# Recognition of an HD/PDEase domain surface by a helical minibinder

A surface that mixes carboxylates, nonpolar side chains and exposed loop backbone poses a chemical problem: a partner must cover the nonpolar groups while compensating the polar ones for the water they lose. The target here, an HD/PDEase domain-containing protein from Eubacteriales, presented such a surface to a 93-residue minibinder. Every binding effect described below, like every structure, was predicted by computation rather than measured.

Target sequence: MEMEQIMKQHRKMFQYVEEMLYSYDRRKGDKSKNKIEYDRYAHTLRVYQWMLRITRELKDDSLDVESLKIATIFHDVGYAVQGDEGHAKESAAICRDYLERRPYTPEQIDFICYLILEHPNKRLLHEKTTPLELVVLMEADMLDDTGAMGIVLDSWITSKEENPSFNEVCRHFEKYTYRHMKQMDFVTAPGKRFWHEKRTLVYEFLRQYRRDLGLMD

Starting binder: MLEEFVDLFYRYLKRGKSARDFIREFERRLRRNPSLSPEEREFYLSLIRNISGFFEYFFEYYGRGLSRRRVERFLRRSLRRYERAARRRRRLS

Predicted structure:
């Protein structure tokens, strides 16, 4: 299913979030190195696709898919106002202001804002009361920037450091990527399967890369 | 337990007390309640962890304008969601 078709149901919401994020990046383009090179709207689109993949495989009729879709579209929009710290709170506020002008019930808006607000709190994956909608959003968010995307991003970041080398790239993978992957935990069957695929790719990449560098046989 | 939860939440909100104070007091009541089974206590403690950030958000965004009926509706819907989630967690393990 192509991205344009996926976005059709909520095109105005996607356009609003795109404009918010893109306008901020244009204003700040000289000072925020990570914002210039990391496209938050593109990230939102990838997370939305991961959310849809997980949701389709779960086939759970009790899942509030509509609230989950809206929460995913808006989950990072707060980067237009606040940097890494506090973005979820700003995202929830922006989403609430958007939805309150439209025919959404207060209860649905509160739930969507809850999903957005708590999505960075990955410790909630282990709580027995965590709603499946929040689990799916967190898993979709965690899947992005890993696997092939994670390899490219980590290499890109390392290449911008003062003394880049092939050995420093390898050390970066061993120090940050490996630790990050060990801290990630997935709950749903589809989330676990997608994560396994991504982990397998990264481990095989690192095994071959270490061999290329002469660090293993 | 829902009625007590709603009453405490609303009272703290209307008196301008912090979300943190509400959460601390409710956790204290859960731990000291002799009529709760260990399973029930763990369920409500898990529930508190899930709503603590959002409860702070409610205080900051709505302040004293939030109605008791809206608080009750949110918590009733949330409780149903959390009970369903707890059943799913047994299935996943």
């Amino acid at each position: 299913m192509e991205m344009e078709q996926i976005m059709k149901q909520h095109r105005k919401m996607f356009q609003y979030v795109e404009e918010m994020l893109y306008s901020y990046d244009r204003r700040k383009g000289d000072k925020s190195k990570n914002k210039i090179e990391y496209d938050r709207y593109a990230h939102t689109l990838r997370v939305y696709q991961w959310m849809l993949r997980i949701t389709r495989e779960l086939k759970d009729d009790s899942l509030d898919v509509e609230s989950l879709k809206i929460a995913t579209i808006f989950h990072d929009v707060g980067y237009a106002v606040q940097g890494d710290e506090g973005h979820a709170k700003e995202s929830a506020a922006i989403c609430r202001d958007y939805l309150e002008r439209r025919p959404y019930t207060p209860e649905q808006i509160d739930f969507i804002c809850y999903l957005i607000l708590e999505h960075p709190n990955k410790r909630l994956l282990h709580e027995k009361t965590t709603p499946l909608e929040l689990v799916v959003l967190m898993e979709a968010d965690m899947l992005d920037d890993t696997g092939a995307m994670g390899i490219v991003l980590d290499s890109w970041i390392t290449s911008k450091e003062e003394n880049p080398s092939f050995n420093e790239v390898c050390r970066h993978f061993e120090k940050y990527t490996y630790r990050h992957m060990k801290q990630m935990d997935f709950v749903t069957a589809p989330g676990k399967r997608f994560w396994h695929e991504k982990r397998t790719l990264v481990y095989e990449f690192l095994r071959q890369y270490r061999r290329d560098l002469g660090l293993m046989d | 337990m829902l009625e007590e939860f709603v009453d405490l939440f609303y009272r703290y909100l209307k008196r301008g007390k912090s979300a943190r104070d509400f959460i601390r007091e409710f956790e204290r009541r859960l731990r000291r309640n002799p009529s709760l089974s260990p399973e029930e206590r763990e369920f409500y403690l898990s529930l508190i962890r899930n709503i603590s950030g959002f409860f702070e958000y409610f205080f900051e965004y709505y302040g004293r304008g939030l109605s008791r009926r809206r608080v009750e509706r949110f918590l009733r819907r949330s409780l149903r969601r959390y009970e369903r989630a707890a059943r799913r967690r047994r299935r996943l393990s």

The binder's helix 3 ran from the target's E127–T130 loop across Y114 to R96. Helix 4 presented arginines to target E107, D110 and F111 and also reached the loop. Each mutant carried one replacement in the binder and was compared with the current lead, initially the starting design.

## 1. F54R

Replacing F54 in helix 3 with arginine made predicted affinity much lower. The phenylalanine had rested against target D110, C113, Y114 and L117, with its backbone hydrogen-bonded to E118. The mutant could not be placed reliably on the target and was discarded. A charged group was probably costly to bury in this largely nonpolar patch, even with carboxylates nearby.

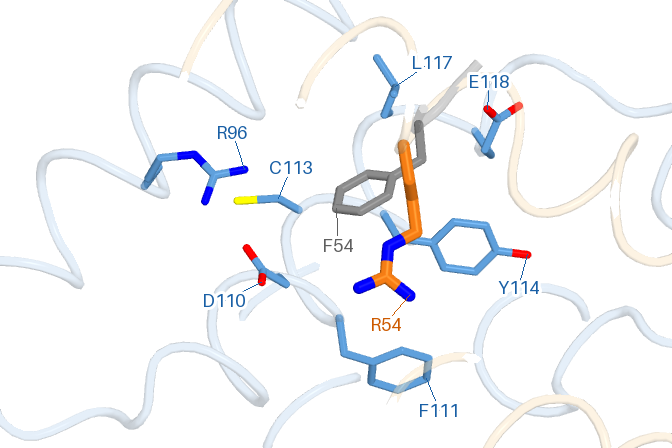
F54R, with the old side chain in gray, the new one in orange and target residues, including C113, Y114 and L117, in blue. Dashes in these pictures mark polar contacts in a single prediction; the text counts only contacts that most of the models share.

## 2. A85K

The helix 4 mutant A85K was predicted to bind more weakly and was not kept. Alanine had lain against target T129, whereas lysine hydrogen-bonded to the backbone of T130. Some packing appeared elsewhere, but binder S46 lost its bond to the target's T129 backbone, and binder N50 its bond to the same residue. The longer side chain may have disturbed the polar network around the loop.

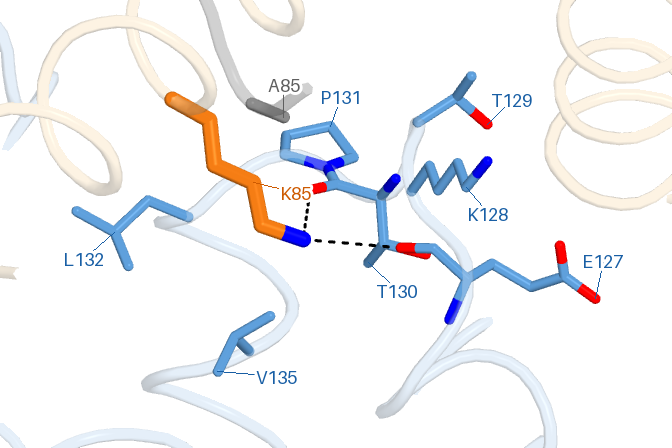
A85K beside target K128, T129, T130 and P131.

## 3. L47R

With L47R in helix 3, predicted affinity was far lower, and the starting design remained the lead. Leucine had only grazed target T129, and the mutant yielded no dependable model of the complex. So marginal a contact did not explain the loss, although a long, charged side chain may have been hard to accommodate here.

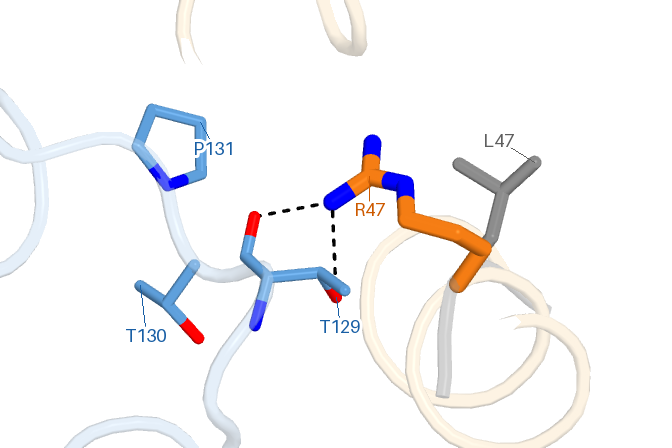
L47R near target T129, T130 and P131.

## 4. R81P

Proline in place of R81 also lowered predicted affinity sharply and was rejected. The arginine had leaned on target F111; for the mutant, no binding arrangement could be trusted. Proline lacks the amide hydrogen that a helix needs, so it plausibly distorted helix 4 as well as removing that contact.

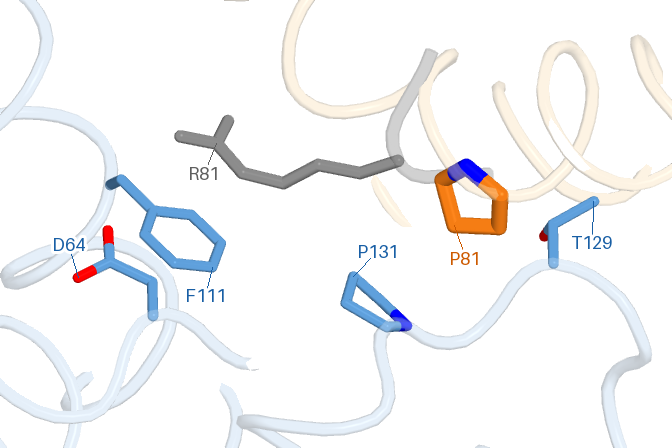
R81P, laid onto the earlier design's pose, with target D64, F111, T129 and P131.

## 5. R70T

R70T, in helix 4, was predicted to bind much more weakly and was set aside. Arginine had packed against target P106 and formed a salt bridge with D110, despite lying near the positive R96. Threonine touched and hydrogen-bonded to target D110, while binder R84 and R89 lost packing elsewhere. A neutral hydrogen bond was apparently a poor substitute for arginine's charge and reach.

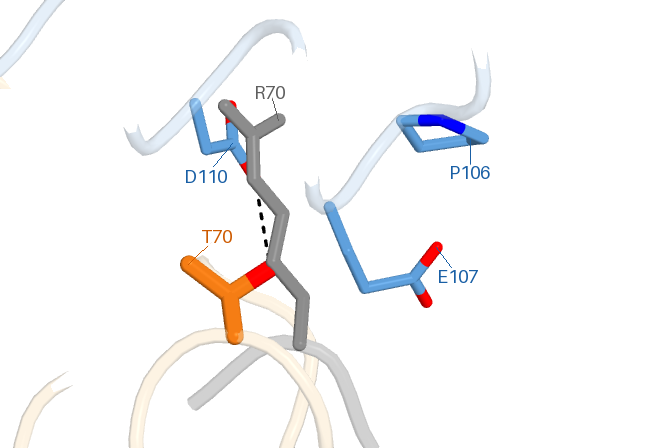
R70T, with the old binder laid onto the new pose, beside target P106, E107 and D110.

## 6. F54H

Predicted affinity fell steeply with F54H, so phenylalanine stayed. Histidine preserved the packing against target Y114 and the backbone bond to E118, but no longer met D110, C113 or L117. Aromatic character alone seemed insufficient. As with arginine, the likely difficulty was a polar side chain in nonpolar surroundings.

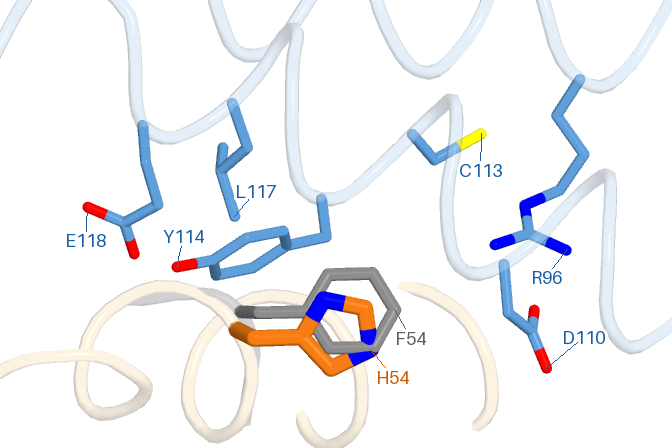
F54H among target D110, C113, Y114, L117 and E118.

## 7. L79F

The helix 4 replacement L79F gave a higher predicted affinity, and this mutant became the current lead. Neither leucine nor phenylalanine made persistent contact with the target. Elsewhere, binder Y61 gained a hydrogen bond to target E100, and binder R81 a salt bridge with target D64. The effect was presumably indirect, perhaps through a change in how the binder's helices packed together.

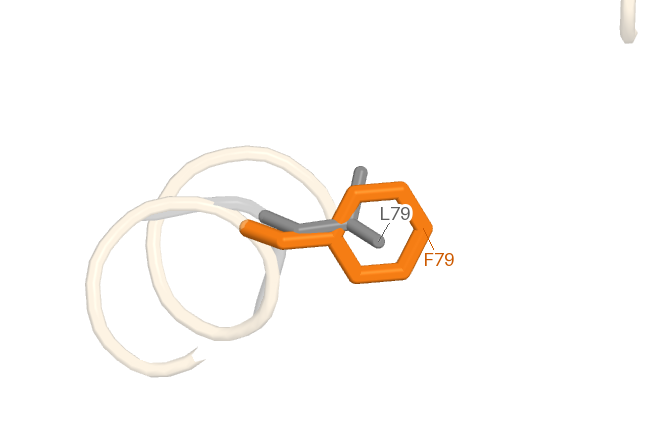
L79F, with no target residue close enough to be drawn.

## 8. F58G

Introduced into the L79F lead, F58G was predicted to bind far more weakly and was dropped. This helix 3 phenylalanine had only brushed target D110, and glycine made no lasting contact. Binder Y57 lost its packing against target A92 and its hydrogen bond to R96, although helix 4 gained some packing. Glycine favors helices poorly, and removing the ring may also have left neighboring side chains unsupported.

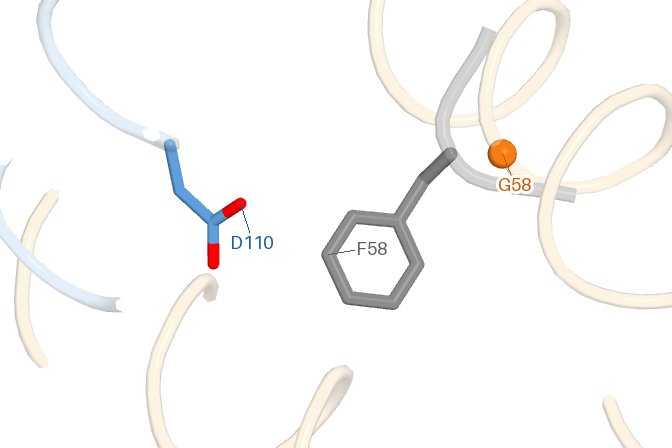
F58G opposite target D110.

## 9. R89E

The charge reversal R89E, near the end of helix 4, made predicted affinity much lower and was not retained. Arginine had hydrogen-bonded to the backbone of target L125, H126 and E127 and lain against K128. Glutamate, which cannot donate hydrogen bonds to backbone carbonyls, held none of these contacts, and that probably accounted for much of the loss. Binder Y57 and Y61 also lost their bonds to target R96 and E100, respectively.

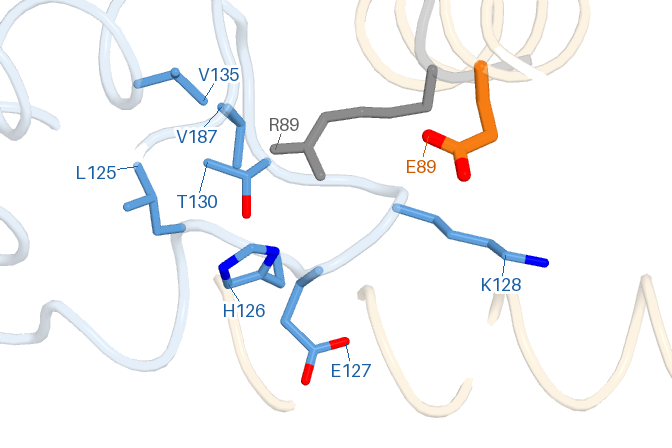
R89E beside target L125, H126, E127 and K128.

## 10. L47S

The mutant L47S was predicted to bind more tightly and became the current lead, carrying L79F with it. Where leucine had scarcely met target T129, the serine's backbone formed a hydrogen bond to it. The salt bridge from binder R81 to target D64 disappeared. Taken with L47R, the result suggested that a small side chain let helix 3 settle against the loop.

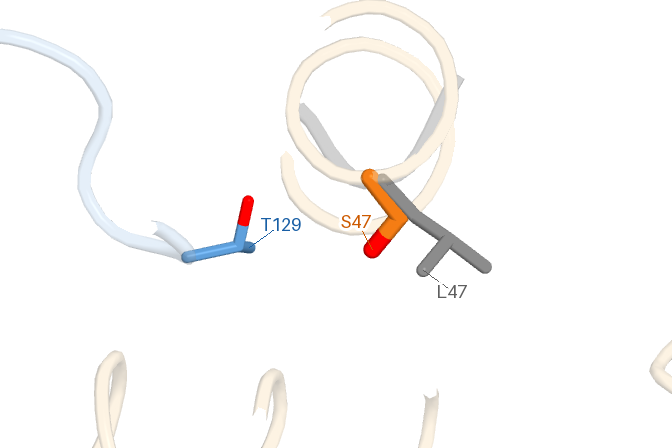
L47S next to target T129.

## 11. F54M

Methionine in place of F54 raised predicted affinity and joined L47S and L79F in the lead. It kept only the packing against target Y114. Binder Y62 exchanged its hydrogen bonds to target R96 and D110 for one to E100, and binder R70 no longer lay close to the like charge of target R96.

Histidine had also retained target Y114, so the direct contacts did not explain the opposite outcomes. The position probably required a nonpolar side chain, and flexible methionine may have let its neighbors find better partners.

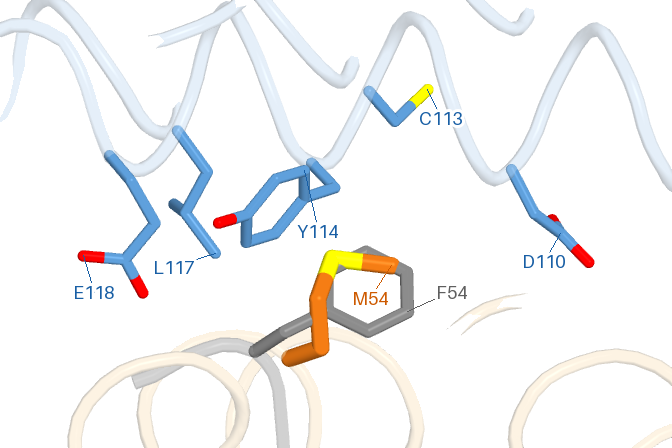
F54M with target D110, C113, Y114, L117 and E118.

## 12. R73A

Shortening R73 in helix 4 to alanine left predicted affinity about the same, and the lead stood. Arginine had packed against target E107 and formed a salt bridge with it, whereas alanine hardly reached it. Ion pairs near solvent often gain little over hydration of the separate charges, which may explain why this one was dispensable.

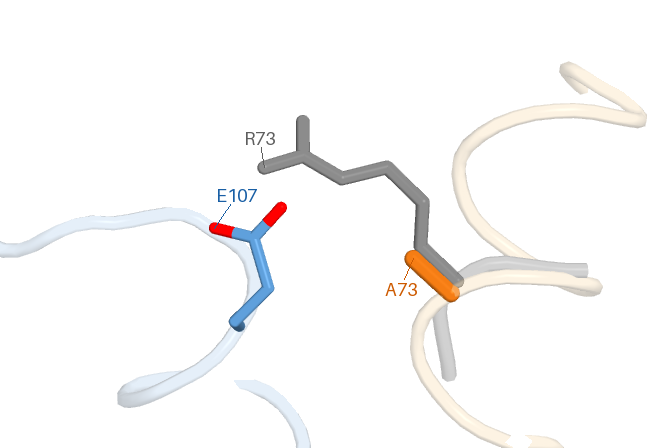
R73A facing target E107.

## 13. F74Y

F74Y, in helix 4, was predicted to bind about as tightly as the current lead and was not adopted. Both rings rested on target D110, and the added hydroxyl found no hydrogen-bonding partner on the target. Binder Y62 switched its bond from target E100 back to R96, and binder R70 again approached that arginine. This reversal cast doubt on those shifts as the source of the gain from F54M.

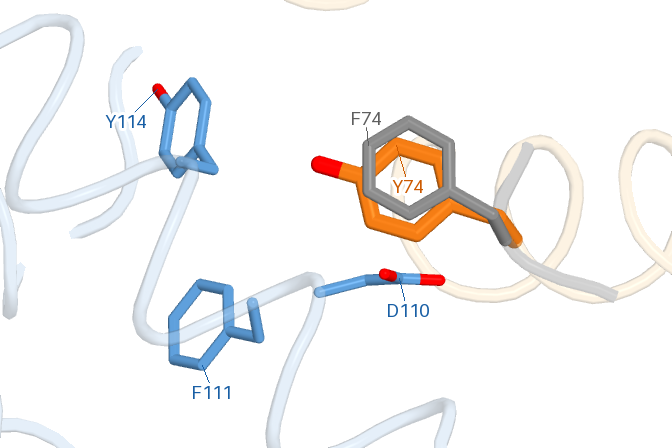
F74Y beside target D110, F111 and Y114.

## 14. R84Q

Predicted affinity was essentially unchanged by R84Q in helix 4, so arginine remained. Glutamine turned a glancing contact with target S62 into a hydrogen bond. Among other shifts, binder Y57 gained a bond to the backbone of target A92, and binder R73 lost its packing against target E107. The new bonds may have done little more than replace bonds to water.

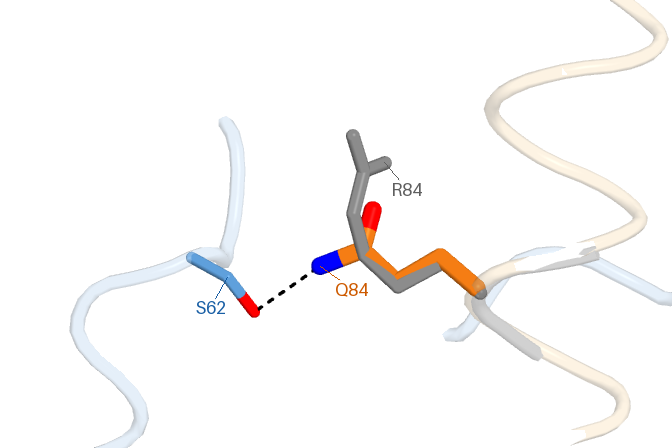
R84Q near target S62.

## 15. R81Y

The R81Y mutant had a much lower predicted affinity and was discarded. Tyrosine retained arginine's packing against target F111 and P131, added E133 and hydrogen-bonded to D64, while binder R89 lost its packing against target H126. These contacts did not readily explain so large a fall. Removing a positive charge near the target's acidic D64 and E133 may have contributed, as it may have with proline.

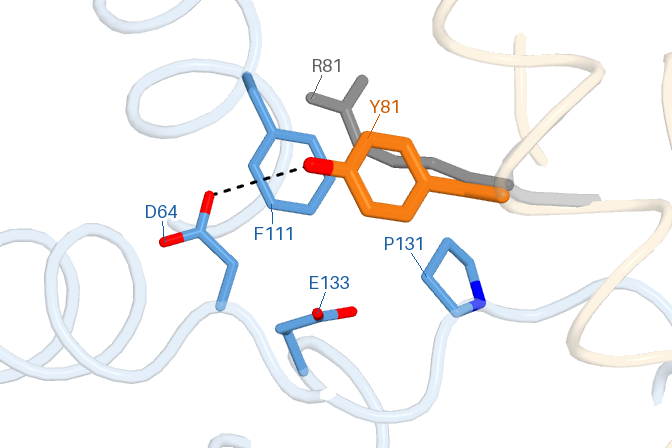
R81Y among target D64, F111, P131 and E133.

## 16. F58Y

Tyrosine in place of F58 made no appreciable difference to predicted affinity and was not carried forward. The ring still lay against target D110, now with a hydrogen bond to it as well. Alongside F58G, this suggested that the ring's bulk or its support of the helix mattered more than an extra polar contact.

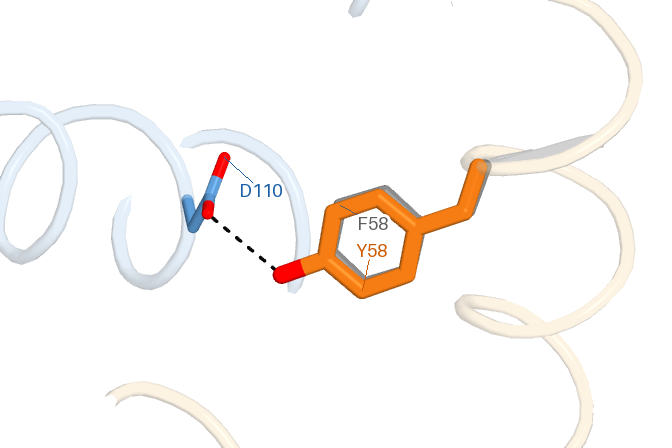
F58Y next to target D110.

## What the target asks of a binder

The best design combined L47S, F54M and L79F. It was predicted to bind much more tightly than the starting design, with a confidently modelled interface.

Final binder: MLEEFVDLFYRYLKRGKSARDFIREFERRLRRNPSLSPEEREFYLSSIRNISGMFEYFFEYYGRGLSRRRVERFLRRSFRRYERAARRRRRLS

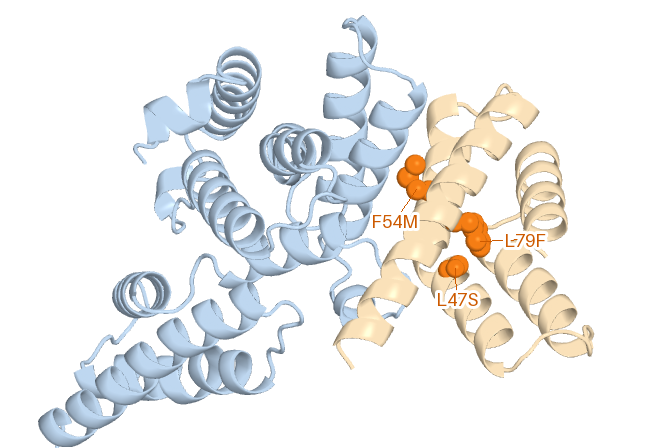
The final complex, with the target in pale blue, the binder in pale orange and the side chains changed by L47S, F54M and L79F as orange spheres.

On binder helix 3, the predictions favored a nonpolar side chain at 54 against target Y114, with methionine the best of those tried. They also favored small serine at 47, beside target T129, and an aromatic ring at 58. Binder S46 and N50 hydrogen-bonded to the loop, and Y57, Y61 and Y62 gathered around target R96, although none of these was varied.

On helix 4, the predictions favored arginine at 70 for target D110, at 81 against target F111 and P131, and at 89 for the backbone around target L125–E127. Phenylalanine was preferred to leucine at 79, away from the interface, while positions 73, 74 and 84 tolerated the replacements tried.

The predictions disfavored arginine or histidine at 54, long cationic side chains at 47 and 85, glycine at 58, threonine at 70, proline or tyrosine at 81, and a negative charge at 89. An added hydrogen bond was not in itself a sign of higher predicted affinity.